# Reading a loop surface: a minibinder against a ricin B lectin domain-containing protein

The binder covers a patch of target loops: P15 and G16, then K93 to W96, E108, and E130 to S136. Much of it is greasy or aromatic (Y94, P95, W96, L131, M132, P133), with charge supplied by K93, E108 and E130. The target is a ricin B lectin domain-containing protein from the fungus *Leucocoprinus birnbaumii*, possibly shown as a single domain.

Target sequence: MSLEDGRYAIITASPGVAPPPSPIGADVGSHEETPVVVNGTSQHWQFKKTENGNYTITIEAPNGAHLRSVALGNDVFVDVKKEPHEWKVSAVKYPWKGYVIQLPEGGEHAVAWTIFSNGHGSPISLRPVELMPTASQVWRINKIADE

The binder is a 78-residue helical minibinder. Helices 2 and 3 face the target.

Starting binder sequence: MKKKSKKEKKIKKLLKIFIKLYKKIAKKDKDGDEDEAMEKIAKAVNRILKETKLSYKDKKAVYKLFYAFLEKQAKAKQ

The two are predicted to dock like this:
Amino acid sequence: MSLEDGRYAIITASPGVAPPPSPIGADVGSHEETPVVVNGTSQHWQFKKTENGNYTITIEAPNGAHLRSVALGNDVFVDVKKEPHEWKVSAVKYPWKGYVIQLPEGGEHAVAWTIFSNGHGSPISLRPVELMPTASQVWRINKIADE
Amino acid sequence: MKKKSKKEKKIKKLLKIFIKLYKKIAKKDKDGDEDEAMEKIAKAVNRILKETKLSYKDKKAVYKLFYAFLEKQAKAKQ
């Protein structure tokens, strides 16, 4: 159960008990590091499988560059560094159908991409992955057609 | 063998608790949003597992059994 390599949108969980569906991205500019946020102006992500069965997840910047997503403190950022940063991406069906994006290591203390607020500009945090992931940690990852 | 039986009893007990919780919350939110009910169930399951003295591996085992139950329920509704 894995994503093909390609271009994707990452969408917050459906409405109901979760905030409205919103794309996540980053307002990529001249900064070395840019936080990943709800409704960031760059919203298209490249997923590429690694030899370890994990993924690199990079954002398409306006100038055509690809910035890697990384853990920085308790938050998700994108930056300009070349060293690959890997994420474990796991499909789930219940309670929500989607994916959990987490650091590959840490066992029960592994941290996952987590949303606390769906407001415009709200940051994506890293928090311990839940055994039964809730809407805060389950993402819709929708393929975008290539040109 | 005795260790396995005791551990298996605890796992089985937790699964029964989660199924009972599912039925309780699903019944209470019958006219409500099913996604909201499932979210409440997930939050409760996570809280109970956090408070339970089991290894992470055994907590995952209970969750996998509950996941199978949920899948069976979803198929019965279709």

At the start, binder L49, Y56, K59 and Y63 pack on target L131, while V45, N46, Y63 and F66 reach M132. Binder D35 and E39 meet W96, and Y67, L70, E71 and A74 gather around Y94. Every structure and binding effect below is a computer prediction, not a measurement.

## K43E, F66E and Y67D

What happens when helix 2 gains an acid at K43, and helix 3 swaps two aromatics for acids at F66 and Y67?

This candidate is predicted to be strongly deleterious, so the start remains the running best. F66 had packed on target M132, and Y67 on K93 and Y94, with a side-chain H-bond to the backbone of K93. The model no longer settles on a placement for the binder, so the new contacts cannot be read. Probably, acids are poor replacements for aromatics beside M132 and Y94.

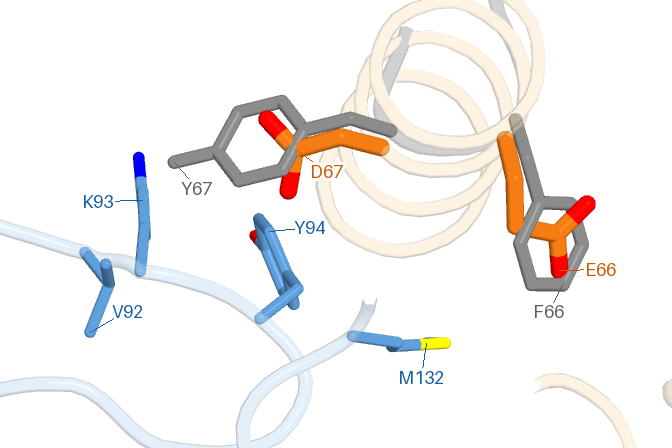
Close-up of F66E and Y67D, with old side chains gray, new ones orange, and target residues V92, K93, Y94 and M132 blue. Dashes in these pictures mark polar contacts in a single prediction; the text goes by what most predictions agree on, which may be fewer bonds.

## K28E and D35L

Can reversing a charge on helix 1 and placing a leucine at the start of helix 2 help?

Predicted binding is essentially unchanged, and neither mutation is kept. K28 has no steady target contact before or after. At position 35, leucine still packs on W96, as aspartate did. Elsewhere, binder E71 loses its salt bridge with target K93. One possible reading is that a better match between leucine and W96 offsets that loss.

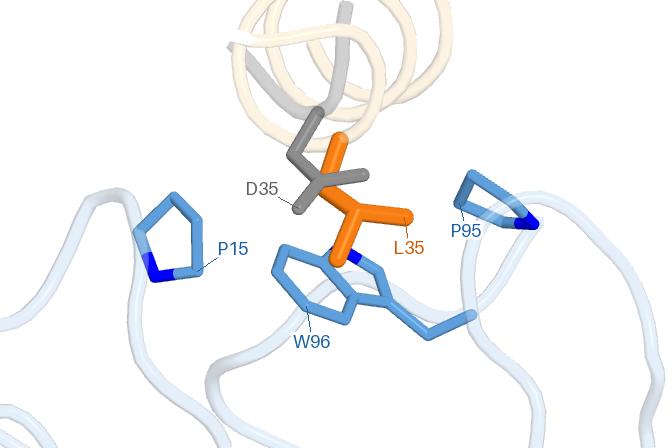
Close-up of D35L, with target residues P15, P95 and W96.

## E36S and E39A

Two glutamates on helix 2 become small residues. Does the interface miss them?

Predicted binding is reduced, and the running best stands. E39 had been busy: an H-bond to W96, packing on W96, T134 and A135, and a side-chain H-bond to the backbone of A135. Alanine keeps only a marginal touch on W96. S36 also loses the packing of E36 on V17. The loss of E39's polar contacts is a likely contributor, though the pair was not separated.

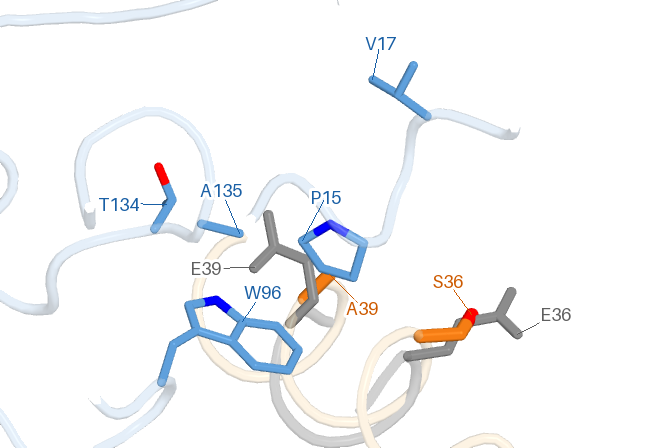
Close-up of E36S and E39A, with target residues P15, V17, W96, T134 and A135.

## D33N, Y63H and Y67R

What if the loop aspartate D33 loses its charge while two helix 3 tyrosines become histidine and arginine?

The candidate is predicted to impair binding and is set aside. H63 keeps packing on L131 and M132 and even adds an H-bond to the backbone of L131. R67, however, gives up the H-bond to K93's backbone and most of the contact with Y94. Placing a positive arginine near K93 may be part of the problem, but three mutations changed together.

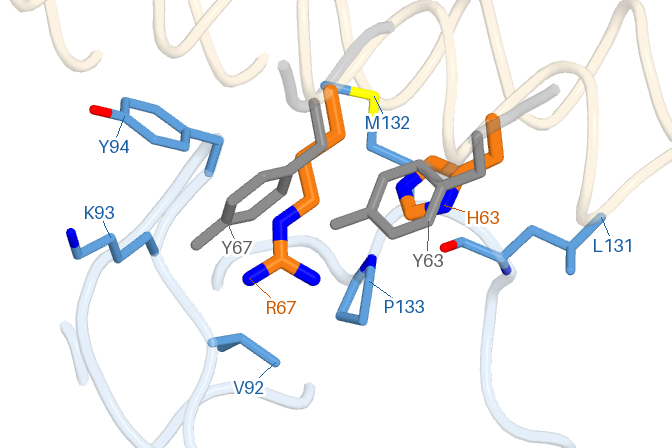
Close-up of Y63H and Y67R, with target residues V92, K93, Y94, L131, M132 and P133.

## D35L and Y67M

D35L returns, now beside a methionine at Y67. Is a flexible, nonpolar chain acceptable there?

The prediction is neutral, and the running best does not change. M67 still packs on Y94 but loses K93, including the H-bond to its backbone. L35 packs on W96. Binder N46 gains an H-bond to target E130, while E71 loses both K93 and Y94. The gains and losses may roughly cancel.

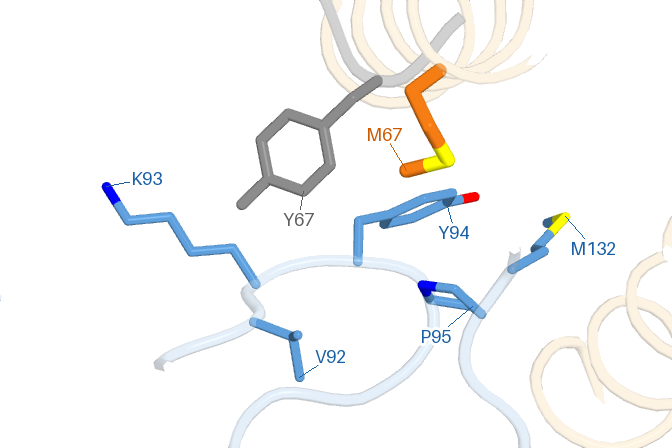
Close-up of Y67M, with target residues V92, K93, Y94, P95 and M132.

## E36W and N46D

How does helix 2 fare with a large aromatic at E36 and an acid at N46?

Badly: the candidate is predicted to be strongly deleterious, and it is not adopted. W36 packs on V17, just as E36 did. N46 had packed on M132 and formed a side-chain H-bond to its backbone; D46 instead sits near E130, another acid. Repulsion between like charges is a plausible cause, although E36W cannot be excluded.

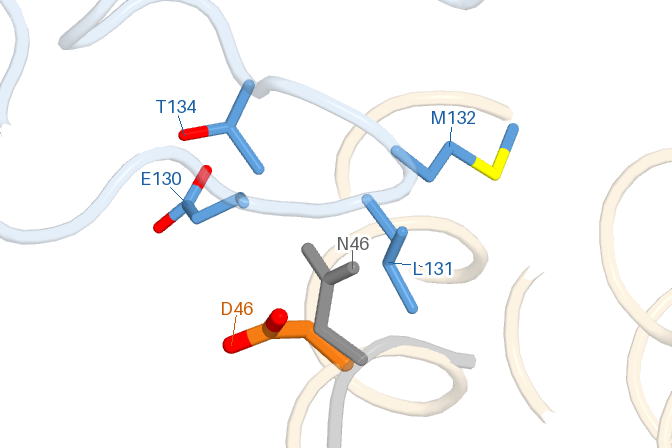
Close-up of N46D, with target residues E130, L131, M132 and T134.

## D35L and K50H

D35L appears once more, this time with a histidine at K50, also on helix 2. Does the new partner matter?

Predicted binding is improved, and both mutations carry forward into a new running best. L35 now packs on P15 as well as W96, a sensible match for a nonpolar side chain. N46 gains an H-bond to E130, and Y63 gains packing on P133, while the K93 contacts of Y67 and E71 disappear. Position 50 has no steady target contact, so the contacts do not show what K50H contributes. D35L was only neutral in its earlier pairings, so it cannot claim the gain alone.

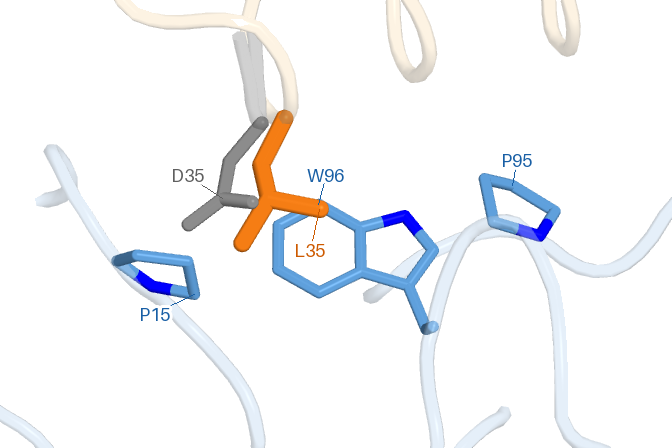
Close-up of D35L, with target residues P15, P95 and W96.

## A42G and Y63W

Starting from this new running best, can helix 2 lose a methyl group at A42 while helix 3 gains a larger aromatic at Y63?

The candidate is predicted to be deleterious, and the running best holds. W63 retains packing on L131, M132 and P133 and adds an H-bond to the backbone of L131. G42 keeps only faint contact with M132, where A42 had packed. The lost methyl may matter, and glycine also tends to loosen helices.

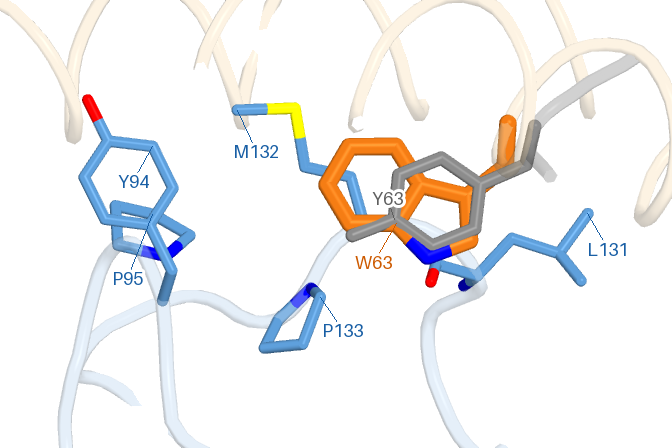
Close-up of Y63W, with target residues Y94, P95, L131, M132 and P133.

## A44K and K77R

What do a new lysine on helix 2 and a lysine-to-arginine swap on helix 3 do?

Predicted binding is unchanged, and neither mutation is carried forward. Neither position has a steady target contact before or after, which fits the flat result.

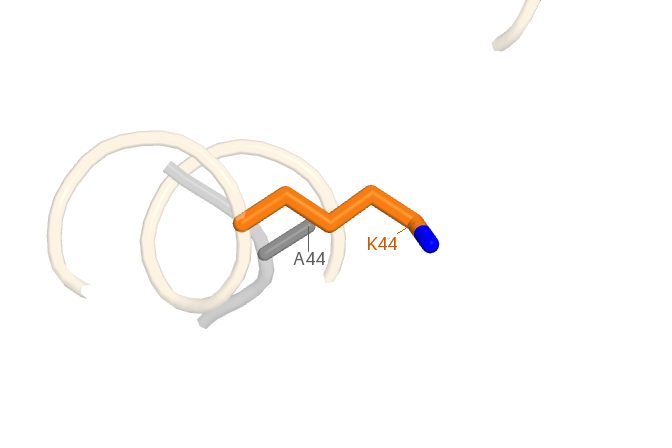
Close-up of A44K, with no target residue close enough to be drawn.

## F66L and Y67F

Both mutations on helix 3 stay nonpolar. Is that enough?

No: predicted binding is greatly reduced, and the running best is retained. F67 still packs on Y94, as Y67 did, and the H-bond to K93 was already absent from this running best. L66 now only grazes M132, on which F66 had packed. Leucine's smaller, non-aromatic side chain may fill that space poorly, though the two mutations were not tested apart.

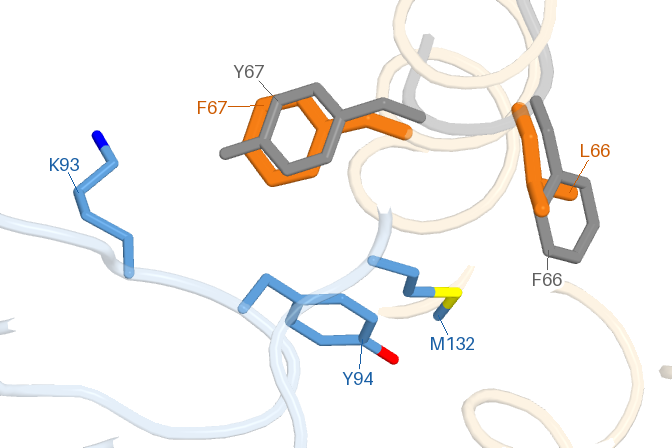
Close-up of F66L and Y67F, with target residues K93, Y94 and M132.

## D33G, A42S and Y56L

Can the loop take a glycine at D33 while A42 becomes serine and helix 3's Y56 becomes leucine?

This combination is predicted to impair binding, so it is dropped. S42 keeps its packing on M132 and adds a side-chain H-bond to the backbone of P133. L56 still packs on E108 and L131, but N46 loses its H-bond to E130. That loss may contribute; the contacts do not identify which mutation is responsible.

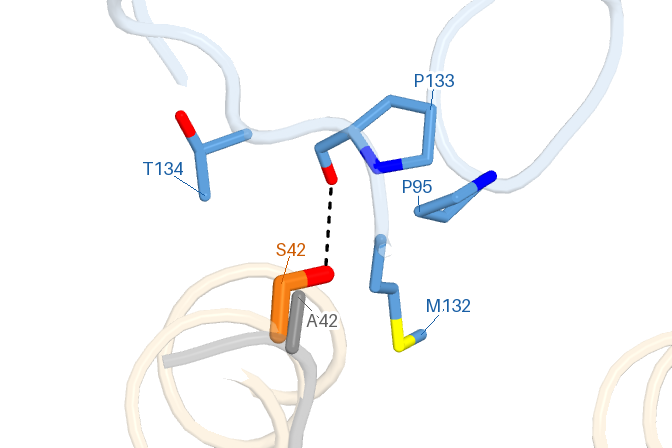
Close-up of A42S, with target residues P95, M132, P133 and T134.

## A42L and N46Y

Do two larger side chains on helix 2 give more grip?

The candidate is predicted to be strongly deleterious, and the running best remains. A42 had packed on M132; N46 had contacted both E130 and M132 through packing and H-bonds. With the larger residues, the model finds no dependable placement, so no new contacts can be read. Crowding is a reasonable inference.

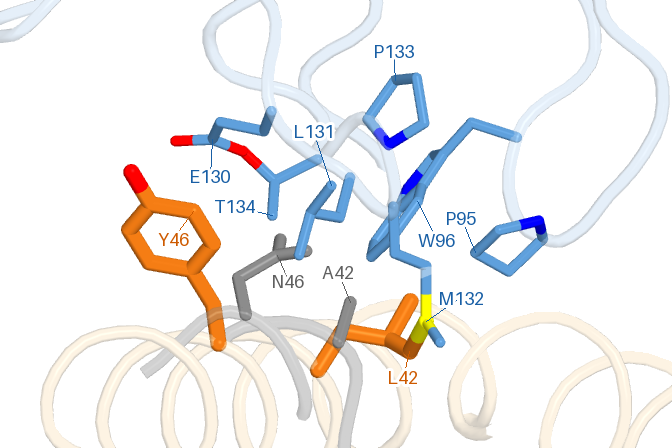
Close-up of A42L and N46Y, with target residues P95, W96, E130, L131, M132, P133 and T134.

## L15Y, I41V and E71I

One mutation falls on each helix: tyrosine at L15, valine at I41 and isoleucine at E71. What is the combined effect?

It is predicted to be beneficial, and all three mutations join the running best. Y15 has no steady target contact, and V41 touches M132 as faintly as I41 did. I71 is the visible change: it packs on Y94, where E71 had no steady contact. A nonpolar side chain suits that aromatic neighbor, but the other two mutations may also contribute.

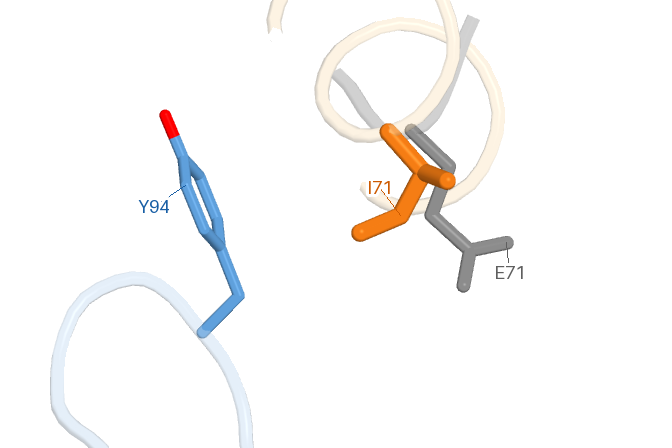
Close-up of E71I, with target residue Y94.

## N46H and I71L

Now N46 becomes histidine, and the new I71 becomes its isomer leucine. Are such modest swaps tolerated?

Predicted binding falls sharply, and neither is accepted. Yet H46 keeps the packing on E130 and M132 and the H-bond to M132's backbone, and L71 still packs on Y94. The visible losses lie at E39: its H-bonds to W96 and the backbone of A135, and its packing on T134. Those losses may matter, but the contacts do not explain how these mutations cause them.

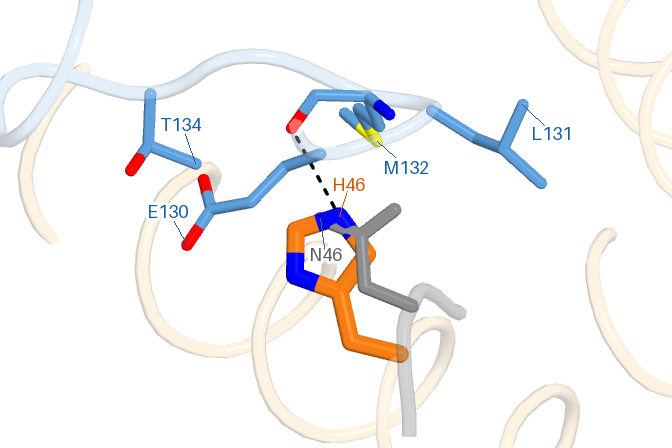
Close-up of N46H, with target residues E130, L131, M132 and T134.

## I11V, D31G and E36V

What follows from trimming I11 on helix 1, placing glycine at D31 in the loop, and putting valine at E36?

The prediction is neutral, leaving the running best as it was. Positions 11 and 31 have no steady target contact. V36 packs on V17, whereas E36 only brushed P15. This small nonpolar contact appears to add little.

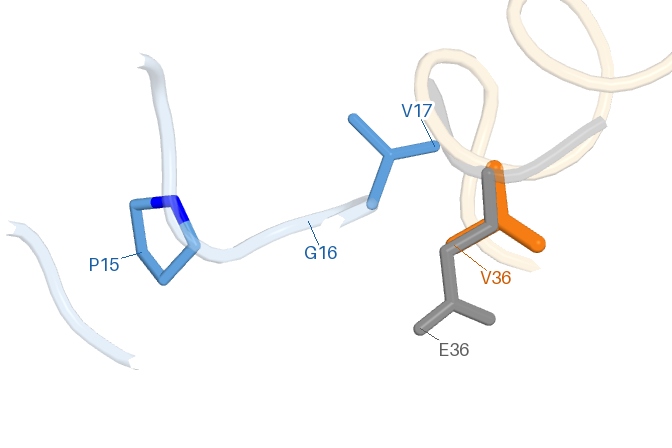
Close-up of E36V, with target residues P15, G16 and V17.

## E36V and L70I

E36V comes back with another isomer swap, L70I on helix 3. Does the pairing change the answer?

Predicted binding is again about the same, and the running best is not replaced. V36 merely brushes P15, as E36 did, and I70 packs on Y94 just as L70 did. Binder E34 gains an H-bond to Y94, and M38 gains packing there, without a predicted benefit.

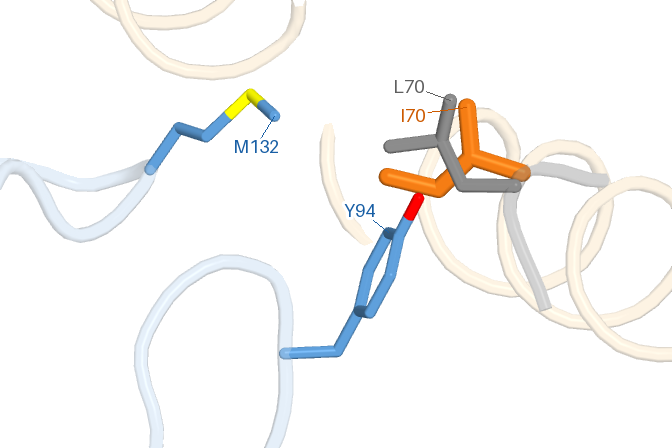
Close-up of L70I, with target residues Y94 and M132.

## The final design

The overall best is the candidate that added L15Y, I41V and E71I to D35L and K50H. It is predicted to bind better than the start.

Final binder sequence: MKKKSKKEKKIKKLYKIFIKLYKKIAKKDKDGDELEAMEKVAKAVNRILHETKLSYKDKKAVYKLFYAFLIKQAKAKQ

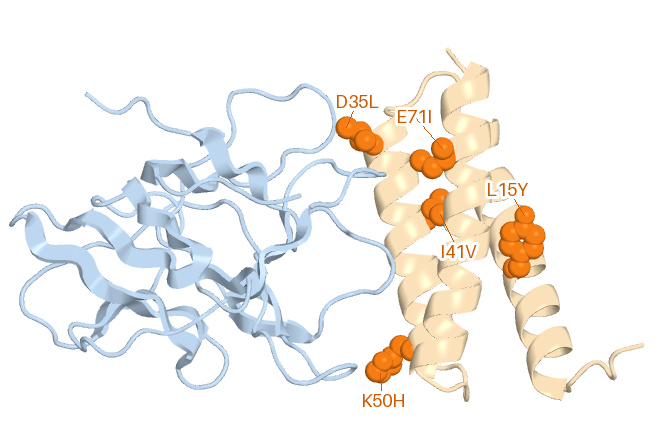
The whole final complex, with the target pale blue, the binder pale orange, and side chains that differ from the start shown as orange spheres.

## What this target wants from a binder

The predictions favor a largely nonpolar face with a few well-placed polar contacts. Around Y94, L70 and I71 supply nonpolar packing. Position 67 tolerates methionine in one pairing, whereas candidates with aspartate or arginine there do worse. Near M132, F66 looks best left aromatic: glutamate and leucine both appear in strongly deleterious combinations.

On helix 2, L35 suits P15 and W96, although its benefit depends on the combination. A42 is best kept small but not reduced to glycine; serine and leucine also fail in company. N46 deserves caution, since aspartate, tyrosine and histidine all accompany large predicted losses. E39 is worth keeping for its polar contacts with W96 and A135.

Above all, avoid adding acid near E130 or trading away aromatic packing on M132. Most mutations were tested together, so these are leads to separate one at a time, not settled rules.